# Recognizing a Greasy Patch Beside a Basic Rim: A Minibinder for a Bacterial DUF3368 Protein

The target was a DUF3368 domain-containing protein from bacteria. The site posed two chemical problems side by side. One part was small and greasy, formed by P68, A69, L70, A72, L73 and L107, with Y108 at its edge. The other was crowded with positive charge from K99, R101, K102, R105, R117 and R155. A binder had to bury nonpolar side chains against the first and answer the charge of the second.

Target sequence: MLLVADTGPLIALASIGQLTLLHQLYGTVLVPTTVHREVLAGGSRVLGLTAYRQADWLEVVEVGAIDPALLALLDEGEASVIALARQRQADVLLIDEQKARKIARTLYGLKVIGSVRVLLEAKRLGLLPSAKAAITTMRDQGYYLHDTIVEYALREAGETNEES

The starting design was an 89-residue minibinder with three helices. Helix 1 lay along the greasy patch, while an acidic loop and helix 3 faced much of the basic rim.

Starting binder sequence: GKLTKEEKEELKKLLKKWAKKIEKVIKKIDKVAKEIGKIGGDPIDFRENFVKSEFSEDYEGDGTPEEDLELLKEIYEKLKKLLKELEKQ

Modelled complex:
């Protein structure tokens, strides 16, 4: 399976020590050079930057020409993720930002997952003991996840208060 | 960079196609939200039903139908603005 990853999810998963879930679940993980630079530009403020730098299974890829219309709608990182996914015929994109997700799905018909989906799949396969704990840690570190997505995830994972 | 006449016409065609796609999705969301409102549904139930019935299991709407519509309308208006700017050239 071929996945293209955006900056936010890479930082979020790395910051909770779970970046390797991407390799375990999806195999080949591509990172546009723009996204790679964005992660590195976070510097010491990115918890888990060491884990990101050590992830030699990430393939950093330079993206060709990007549609000017796409760059008018999205920042270069997000536009690069979509462009690379098209150029490489990726099976799935990993994006948390709402506008980029809607553009990828609605205009390009691409399959998009978020960081929460990664945690749910890891829990379902026994790679992660609790999706709730991982989500809570992400949010405690300041990573934004919409309440509705979290509520849906906890219901799917069977980790609501009514499920214990 | 500068767009050739051919590139400019291809871009206009793409923007028009995209605007049509977004308009269709806006109408579908509005229709489904209206139907769910009739049965007293909540946003979480709307999202699950909407994903399963209209788009796919992996479509994760990012909020209420109203929030989804607002974001899609913003994208639609941006596409129309880009088209208008290209037609001035």
């Amino acid at each position: 399976m071929l996945l293209v990853a955006d900056t936010g999810p890479l930082i979020a998963l790395a910051s909770i020590g779970q970046l390797t879930l991407l390799h375990q679940l999806y195999g080949t993980v591509l990172v546009p050079t723009t996204v790679h630079r964005e992660v590195l530009a976070g510097g010491s403020r990115v918890l888990g930057l060491t884990a990101y730098r050590q992830a030699d299974w990430l393939e950093v890829v330079e993206v060709g020409a990007i549609d000017p219309a796409l760059l008018a709608l999205l920042d270069e990182g997000e536009a690069s993720v979509i462009a690379l996914a098209r150029q490489r015929q990726a099976d799935v994109l990993l994006i948390d930002e709402q506008k980029a997700r809607k553009i990828a799905r609605t205009l390009y018909g691409l399959k998009v997952i978020g960081s929460v989906r990664v945690l749910l799949e890891a829990k379902r396969l026994g790679l992660l003991p609790s999706a709730k704990a991982a989500i809570t840690t992400m949010r405690d570190q300041g990573y934004y996840l919409h309440d509705t997505i979290v509520e849906y995830a906890l219901r799917e994972a069977g980790e609501t208060n009514e499920e214990s | 960079g500068k767009l050739t006449k051919e590139e400019k016409e291809e871009l206009k065609k793409l923007l028009k196609k995209w605007a049509k796609k977004i308009e269709k999705v806006i109408k579908k969301i509005d229709k489904v939200a209206k139907e769910i409102g009739k049965i007293g549904g909540d946003p979480i139930d709307f999202r699950e039903n909407f994903v399963k019935s209209e788009f796919s299991e992996d479509y994760e709407g990012d909020g209420t139908p109203e929030e989804d519509l607002e974001l899609l309308k913003e994208i639609y208006e941006k596409l129309k603005k880009l088209l208008k700017e290209l037609e001035k050239q």

All structures here were modeled, and every verdict on binding is a prediction drawn from them, not a measurement. Each mutant was compared with the baseline, the best design up to that point.

## 1. L14→W with R47→S

L14 sat on helix 1 and R47 on helix 2. It seemed that L14→W and R47→S, placed together in the baseline, were unfavorable to predicted binding, so the starting design remained the baseline. Both original side chains had been marginal: L14 just reached the target's D67, and R47 just reached the target's T148 and Y152. The mutant could not be placed reliably, so its new contacts were unknown. The old ones did not explain the result.

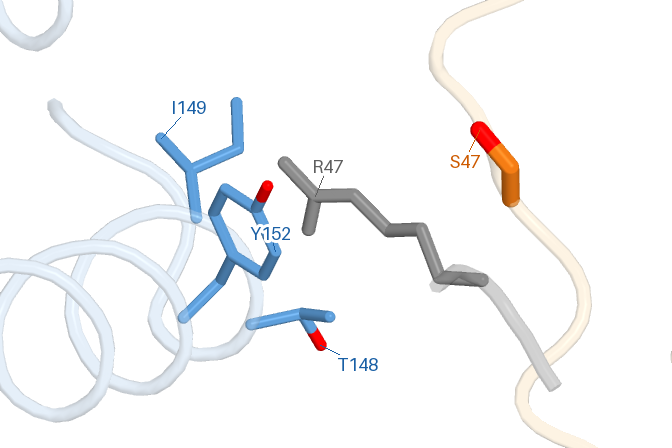
Binder replacement R47→S laid onto the earlier pose, near target residues T148, I149 and Y152, with the old side chain gray, the new one orange and the target blue. Dashes in these pictures mark polar contacts in a single prediction; the text goes by what most predictions agree on, which may be fewer bonds.

## 2. E60→Q with D68→Y

Both replacements removed an acid, E60 from the loop before helix 3 and D68 from helix 3 itself. Predicted affinity went down, and the baseline was kept. E60 had formed salt bridges with the target's R101 and R117, and D68 had formed one with the target's K102. No dependable pose was available for the mutant. A likely reason is the loss of two negative charges facing a basic surface, though the pair did not show which mattered more.

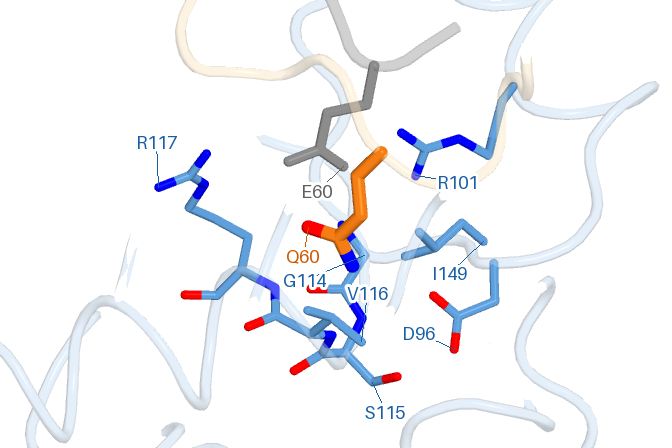
Binder replacement E60→Q near target residues D96, R101, G114, S115, V116, R117 and I149.

## 3. W18→N with L79→Y

W18 lay on helix 1 and L79 on helix 3. The modeled complex suggested that W18→N with L79→Y loosened binding relative to the baseline, which stayed in place. W18 had packed against the target's A69, L73, L107 and Y108; N18 kept only L107. Y79 did well by comparison, holding L73, adding A69 and L107, and hydrogen-bonding to the backbone of A69. The small, polar asparagine probably covered the greasy patch too poorly for these gains to compensate.

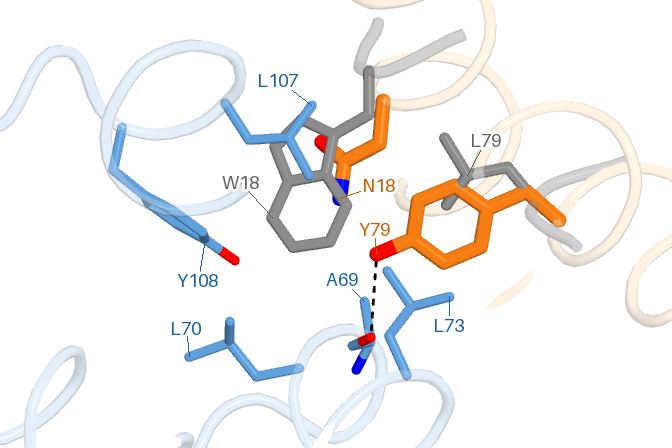
Binder replacements W18→N and L79→Y near target residues A69, L70, L73, L107 and Y108.

## 4. I22→T with D62→Y

I22 was on helix 1 and D62 in the acidic loop. With I22→T and D62→Y together, the binder's predicted hold on the target loosened, and the baseline did not change. I22 had packed on the target's L107, while D62 had touched Q98 and paired with the target's R101 and K102. The mutant's own contacts could not be modeled with confidence. Tyrosine has no negative charge to offer those basic residues, which may account for the loss, but the replacements were not separated.

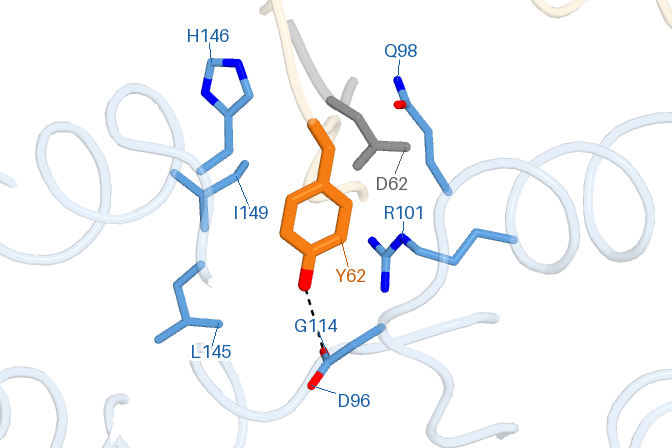
Binder replacement D62→Y near target residues D96, Q98, R101, G114, L145, H146 and I149.

## 5. L11→M

This single replacement was on helix 1. The L11→M form of the binder was predicted to grip the target more tightly, and it became the new baseline. L11 had packed on the target's A69 alone; M11 covered both A69 and P68. The gain came even though the salt bridge between the binder's D45 and the target's R155 disappeared from the model. Methionine's long, flexible, nonpolar side chain plausibly suited this shallow spot.

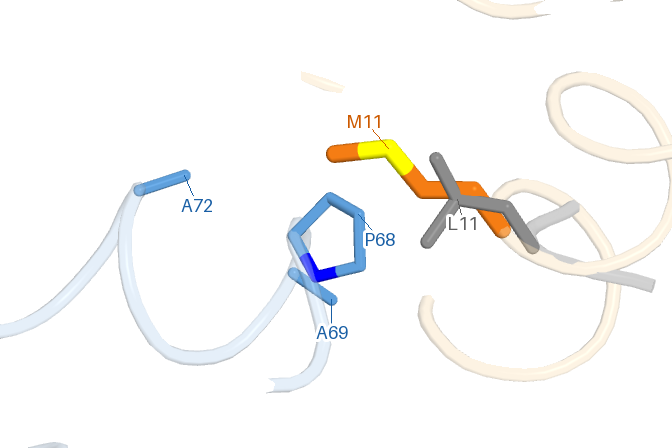
Binder replacement L11→M near target residues P68, A69 and A72.

## 6. S56→N with K78→E

S56 was in the loop after helix 2 and K78 on helix 3. It seemed that S56→N with K78→E, placed in the baseline, was favorable to predicted binding, and both were carried forward. Position 56 had no steady target contact before or after. K78 had only packed on the target's L73; E78 kept that contact and added a salt bridge with the target's K99. Exchanging a positive charge for a negative one beside a lysine is a reasonable explanation. The binder's D42 and D45 also paired with the target's R155 in this model.

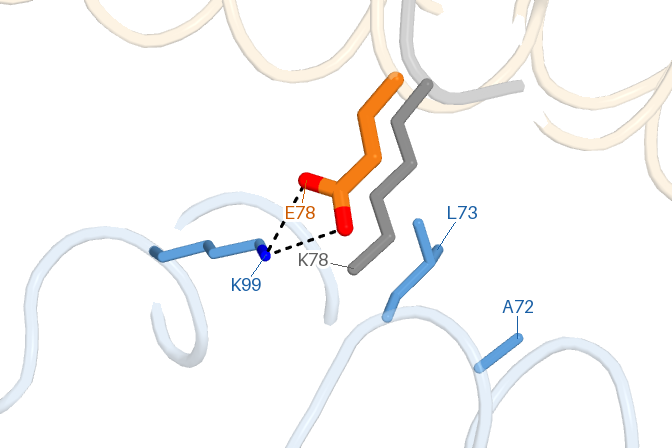
Binder replacement K78→E near target residues A72, L73 and K99.

## 7. W18→M with D45→Y

These replacements fell on helices 1 and 2. Predicted affinity went down, and the baseline stood. In this baseline W18 packed on the target's A69, L70, L73, L107 and Y108; M18 lost L70 and L73. Y45 made no steady contact, whereas D45 had paired with the target's R155. Lost aromatic surface and lost charge may both have contributed, and the pair could not divide the blame.

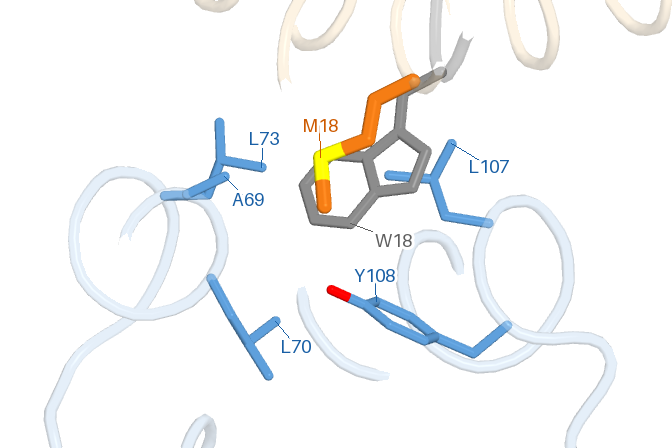
Binder replacement W18→M near target residues A69, L70, L73, L107 and Y108.

## 8. L14→T with R47→K

L14, on helix 1, and R47, on helix 2, were both revisited. The modeled complex suggested that L14→T with R47→K tightened binding relative to the baseline, and this mutant replaced it. T14 kept the target's A69 but gave up D67, while K47, like R47, remained near the like-charged K102 of the target. Elsewhere, the binder's F55 and E57 engaged the target's R105, the latter through a salt bridge, and the backbone of Y59 hydrogen-bonded to R117. Some helix 2 contacts were lost. The local changes were too small to explain the gain, and neither replacement could be credited alone.

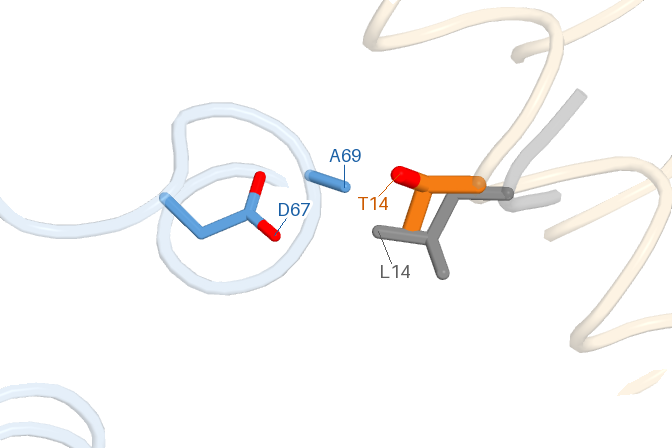
Binder replacement L14→T near target residues D67 and A69.

## 9. W18→F with Y59→N

W18 was on helix 1 and Y59 in the acidic loop. With both replacements, the binder's predicted hold on the target loosened, so the baseline remained. F18 kept the target's L73, L107 and Y108 but lost A69 and L70. N59 packed on the target's R105, but gave up its packing on Y152 and its backbone hydrogen bond to R117. Phenylalanine is smaller than tryptophan, and asparagine smaller than tyrosine, so reduced contact at either position could have been responsible.

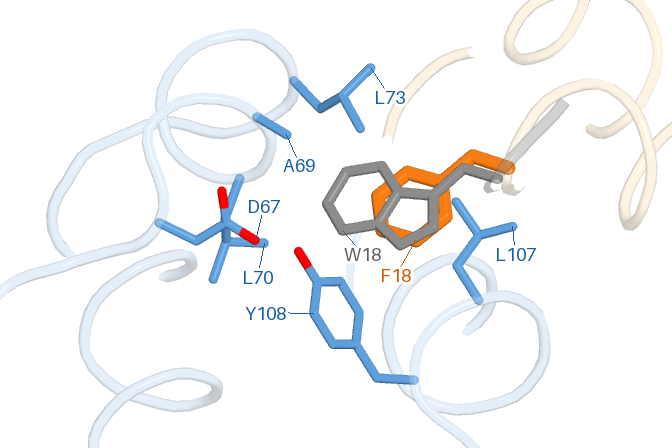
Binder replacement W18→F near target residues D67, A69, L70, L73, L107 and Y108.

## 10. I22→M with E60→G

I22 was on helix 1 and E60 in the acidic loop. The I22→M, E60→G form was predicted to grip the target less tightly, and it was not carried forward. M22 kept the contacts of I22 with the target's T106 and L107. E60 had packed on the target's I113 and R117, formed a salt bridge with R117 and hydrogen-bonded to the backbone of G114; G60 retained only marginal contacts. The binder also shifted in its pose. Glycine has no side chain to supply the missing charge, the likelier source of the loss.

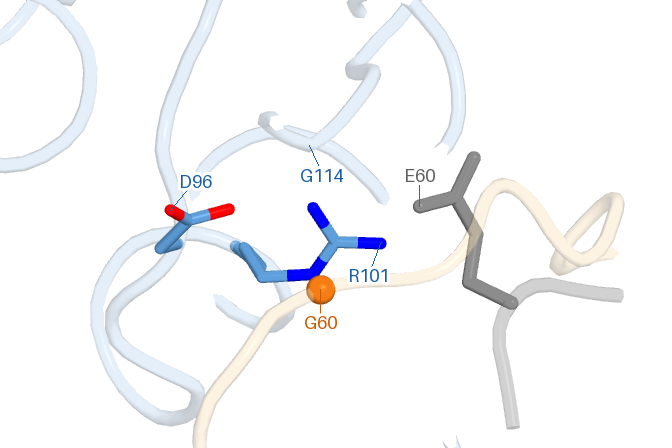
Binder replacement E60→G, with the old binder laid onto the new pose, near target residues D96, R101 and G114.

## 11. M11→Q with E78→L

These replacements were on helices 1 and 3. It seemed that M11→Q with E78→L, placed in the baseline, was strongly unfavorable: predicted binding was far worse, and the baseline was retained. M11 had packed on the target's P68 and A69, but Q11 had no steady contact. L78 still packed on the target's L73 without the salt bridge to K99. The pose shifted, and W18 lost A69. Polarity had been put where the target was greasy, and charge removed where it was basic, which together may explain the large drop.

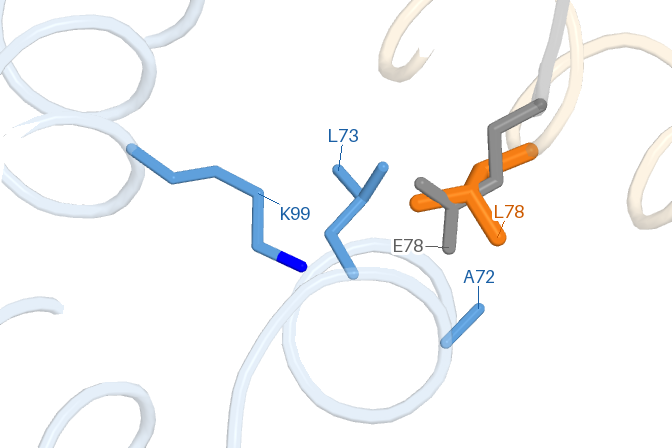
Binder replacement E78→L near target residues A72, L73 and K99.

## 12. W18→F with V25→Y

Both positions were on helix 1. Predicted affinity went down, and the baseline was unchanged. F18 again kept the target's L73, L107 and Y108 without A69 or L70. Y25 still packed on the target's T106, as V25 had. Meanwhile, the side chain of E60 lost its hydrogen bond to the backbone of G114. The smaller aromatic ring at 18 may have contributed, but this pair did not isolate it.

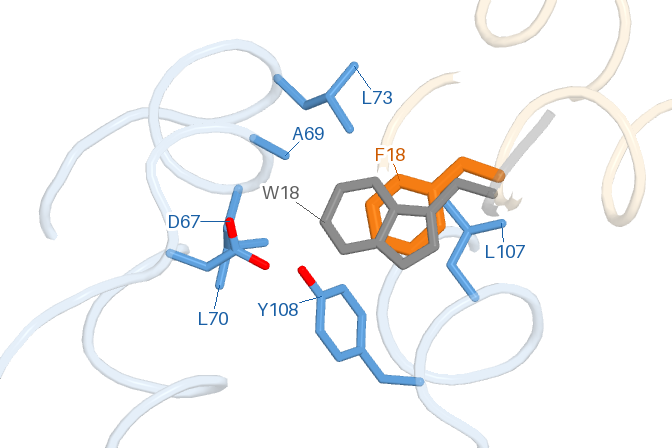
Binder replacement W18→F, from the mutant that also carried V25→Y, near target residues D67, A69, L70, L73, L107 and Y108.

## 13. L3→M with W18→F

L3 belonged to the segment before helix 1, which carried W18. The modeled complex suggested that L3→M with W18→F left binding about the same, and the baseline was not replaced. M3 lost the packing of L3 on the target's P68. This time F18 kept A69 along with L73, L107 and Y108, missing only L70. An aromatic ring at 18 could apparently preserve most of the greasy contact.

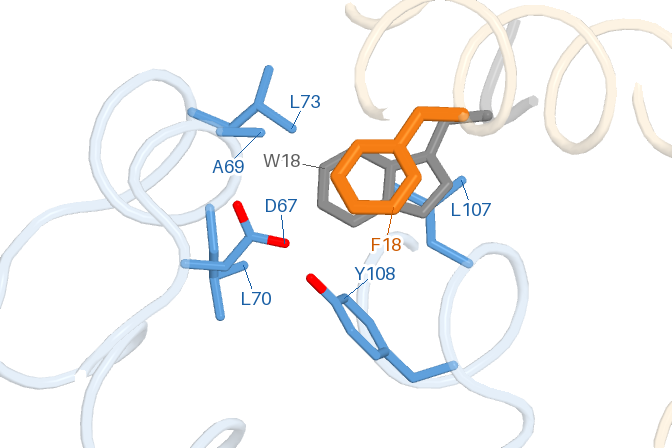
Binder replacement W18→F, from the mutant that also carried L3→M, near target residues D67, A69, L70, L73, L107 and Y108.

## 14. D62→E with E78→P

D62 was in the acidic loop and E78 in helix 3. With both replacements, the binder's predicted hold on the target loosened, and the baseline stayed. E62 kept salt bridges with the target's R101 and R105 but lost the one with K102. P78 had no steady contact, so both the packing on L73 and the salt bridge with K99 were gone. Proline also fits poorly within a helix, so position 78 was a plausible source of the loss, though not a proven one.

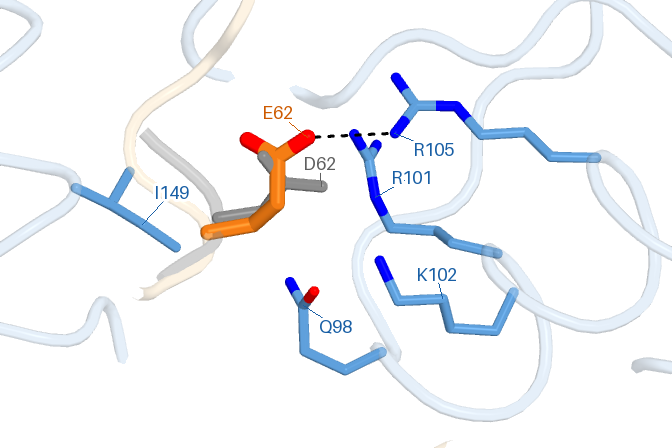
Binder replacement D62→E near target residues Q98, R101, K102, R105 and I149.

## 15. V25→Y

Here the helix 1 replacement was tested alone. The V25→Y form was predicted to grip the target less tightly, and the baseline held. Y25 packed on the target's T106 just as V25 had, so the direct contact did not explain the result. Among the changes elsewhere, F55 lost its packing on R105 and D68 its packing on K102. Tyrosine's greater bulk may have disturbed the fit.

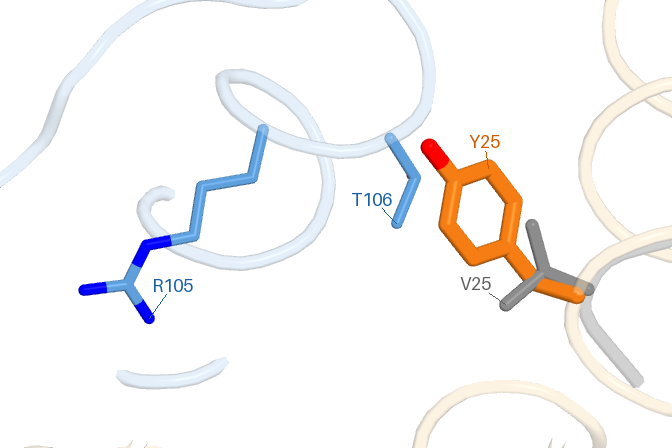
Binder replacement V25→Y near target residues R105 and T106.

## 16. I22→T with E60→D

I22 was on helix 1 and E60 in the acidic loop. It seemed that I22→T with E60→D, placed in the baseline, was inconsequential for predicted binding, and the baseline was kept. T22 lost T106 and only grazed the target's L107. D60 kept the packing on I113 and R117 and the hydrogen bond to the backbone of G114, but its salt bridge was with R101 instead of R117. Retaining the negative charge probably helped this mutant hold level.

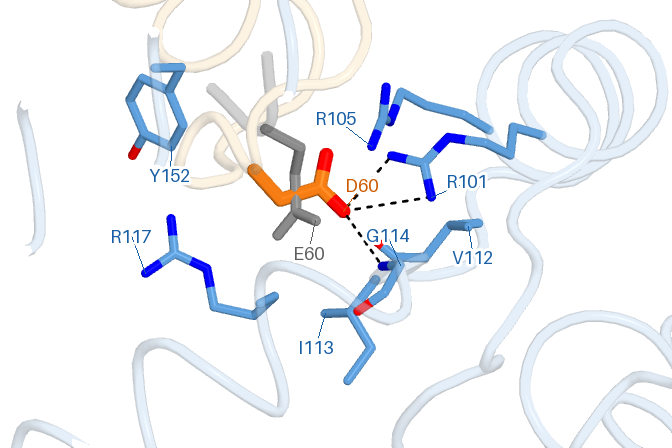
Binder replacement E60→D near target residues R101, R105, V112, I113, G114, R117 and Y152.

## 17. M11→Y with E78→Q

Positions 11 and 78, on helices 1 and 3, were changed together again. Predicted affinity went down, and the baseline remained. Y11 still packed on the target's P68 and A69, although L3 lost P68. Q78 kept L73 and replaced the salt bridge to K99 with a hydrogen bond. A neutral side chain would be expected to attract a lysine less strongly, but the effect of Y11 was not separated.

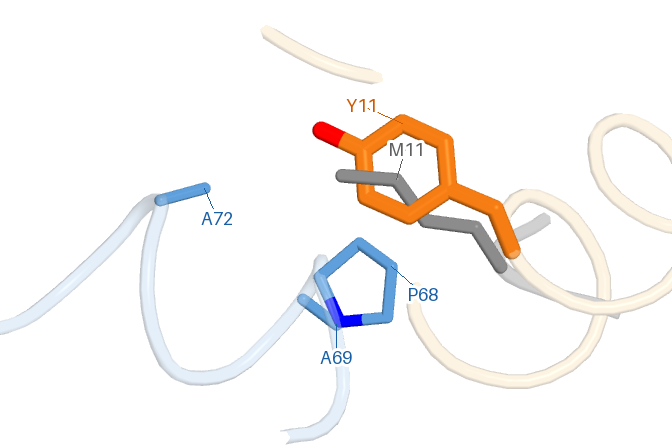
Binder replacement M11→Y near target residues P68, A69 and A72.

## 18. E60→G

This mutant carried the loop replacement alone. The modeled complex suggested that E60→G loosened binding relative to the baseline, which therefore stood to the end. G60 had no steady target contact, so the packing on I113 and R117, the salt bridge with R117 and the hydrogen bond to the backbone of G114 were all lost. The backbone of Y59 also lost its hydrogen bond to R117. Removing the acidic side chain was sufficient for the predicted loss.

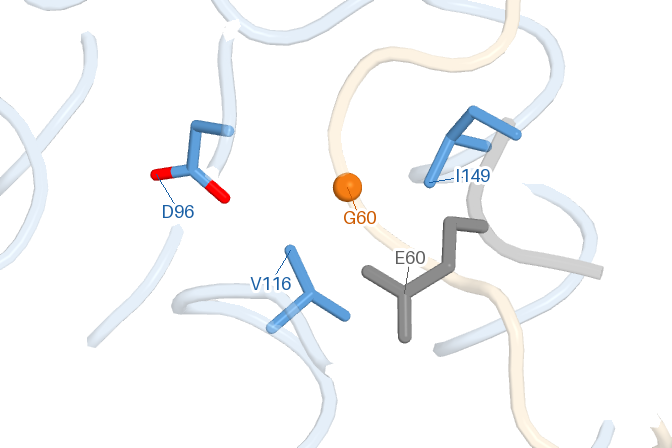
Binder replacement E60→G, with the old binder laid onto the new pose, near target residues D96, V116 and I149.

## The final design

The best design carried L11→M, L14→T, R47→K, S56→N and K78→E, and was predicted to bind far better than the start.

Final binder sequence: GKLTKEEKEEMKKTLKKWAKKIEKVIKKIDKVAKEIGKIGGDPIDFKENFVKSEFNEDYEGDGTPEEDLELLKEIYEELKKLLKELEKQ

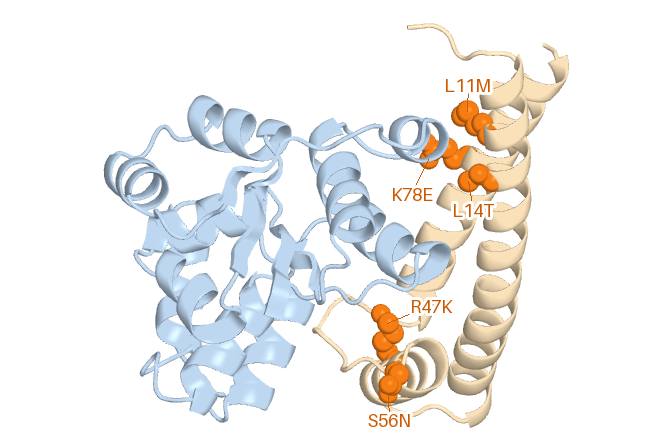
The whole final complex, with the target pale blue, the binder pale orange and the side chains that differ from the start shown as orange spheres.

## What this target wants from a binder

The predictions favored a nonpolar helix 1 over the greasy patch. Position 11 suited methionine, which alone improved on leucine; glutamine and tyrosine appeared only in losing pairs. Position 18 favored a large aromatic. Tryptophan was never bettered, phenylalanine held level in one pair and lost in two, and asparagine and methionine lost in theirs. Valine was preferred to tyrosine at 25, a result seen in isolation. Position 22 was less clear, since threonine was tolerated in one pair but not in another.

Against the basic rim, the predictions favored acids. At 60, glycine lost even by itself, while aspartate held level in a pair. Glutamate at 78 served both L73 and K99, and its leucine, proline and glutamine replacements all fell in losing pairs. Aspartate at 62 and 68 also faced basic residues, though their replacements were never tested alone.

The things to avoid were polar side chains over P68 and A69, small or flexible ones in place of W18, and the loss of negative charge near K99, R101, K102 and R117. The benefits of T14 with K47, and of N56 with E78, belong to the pairs until each replacement is tested singly.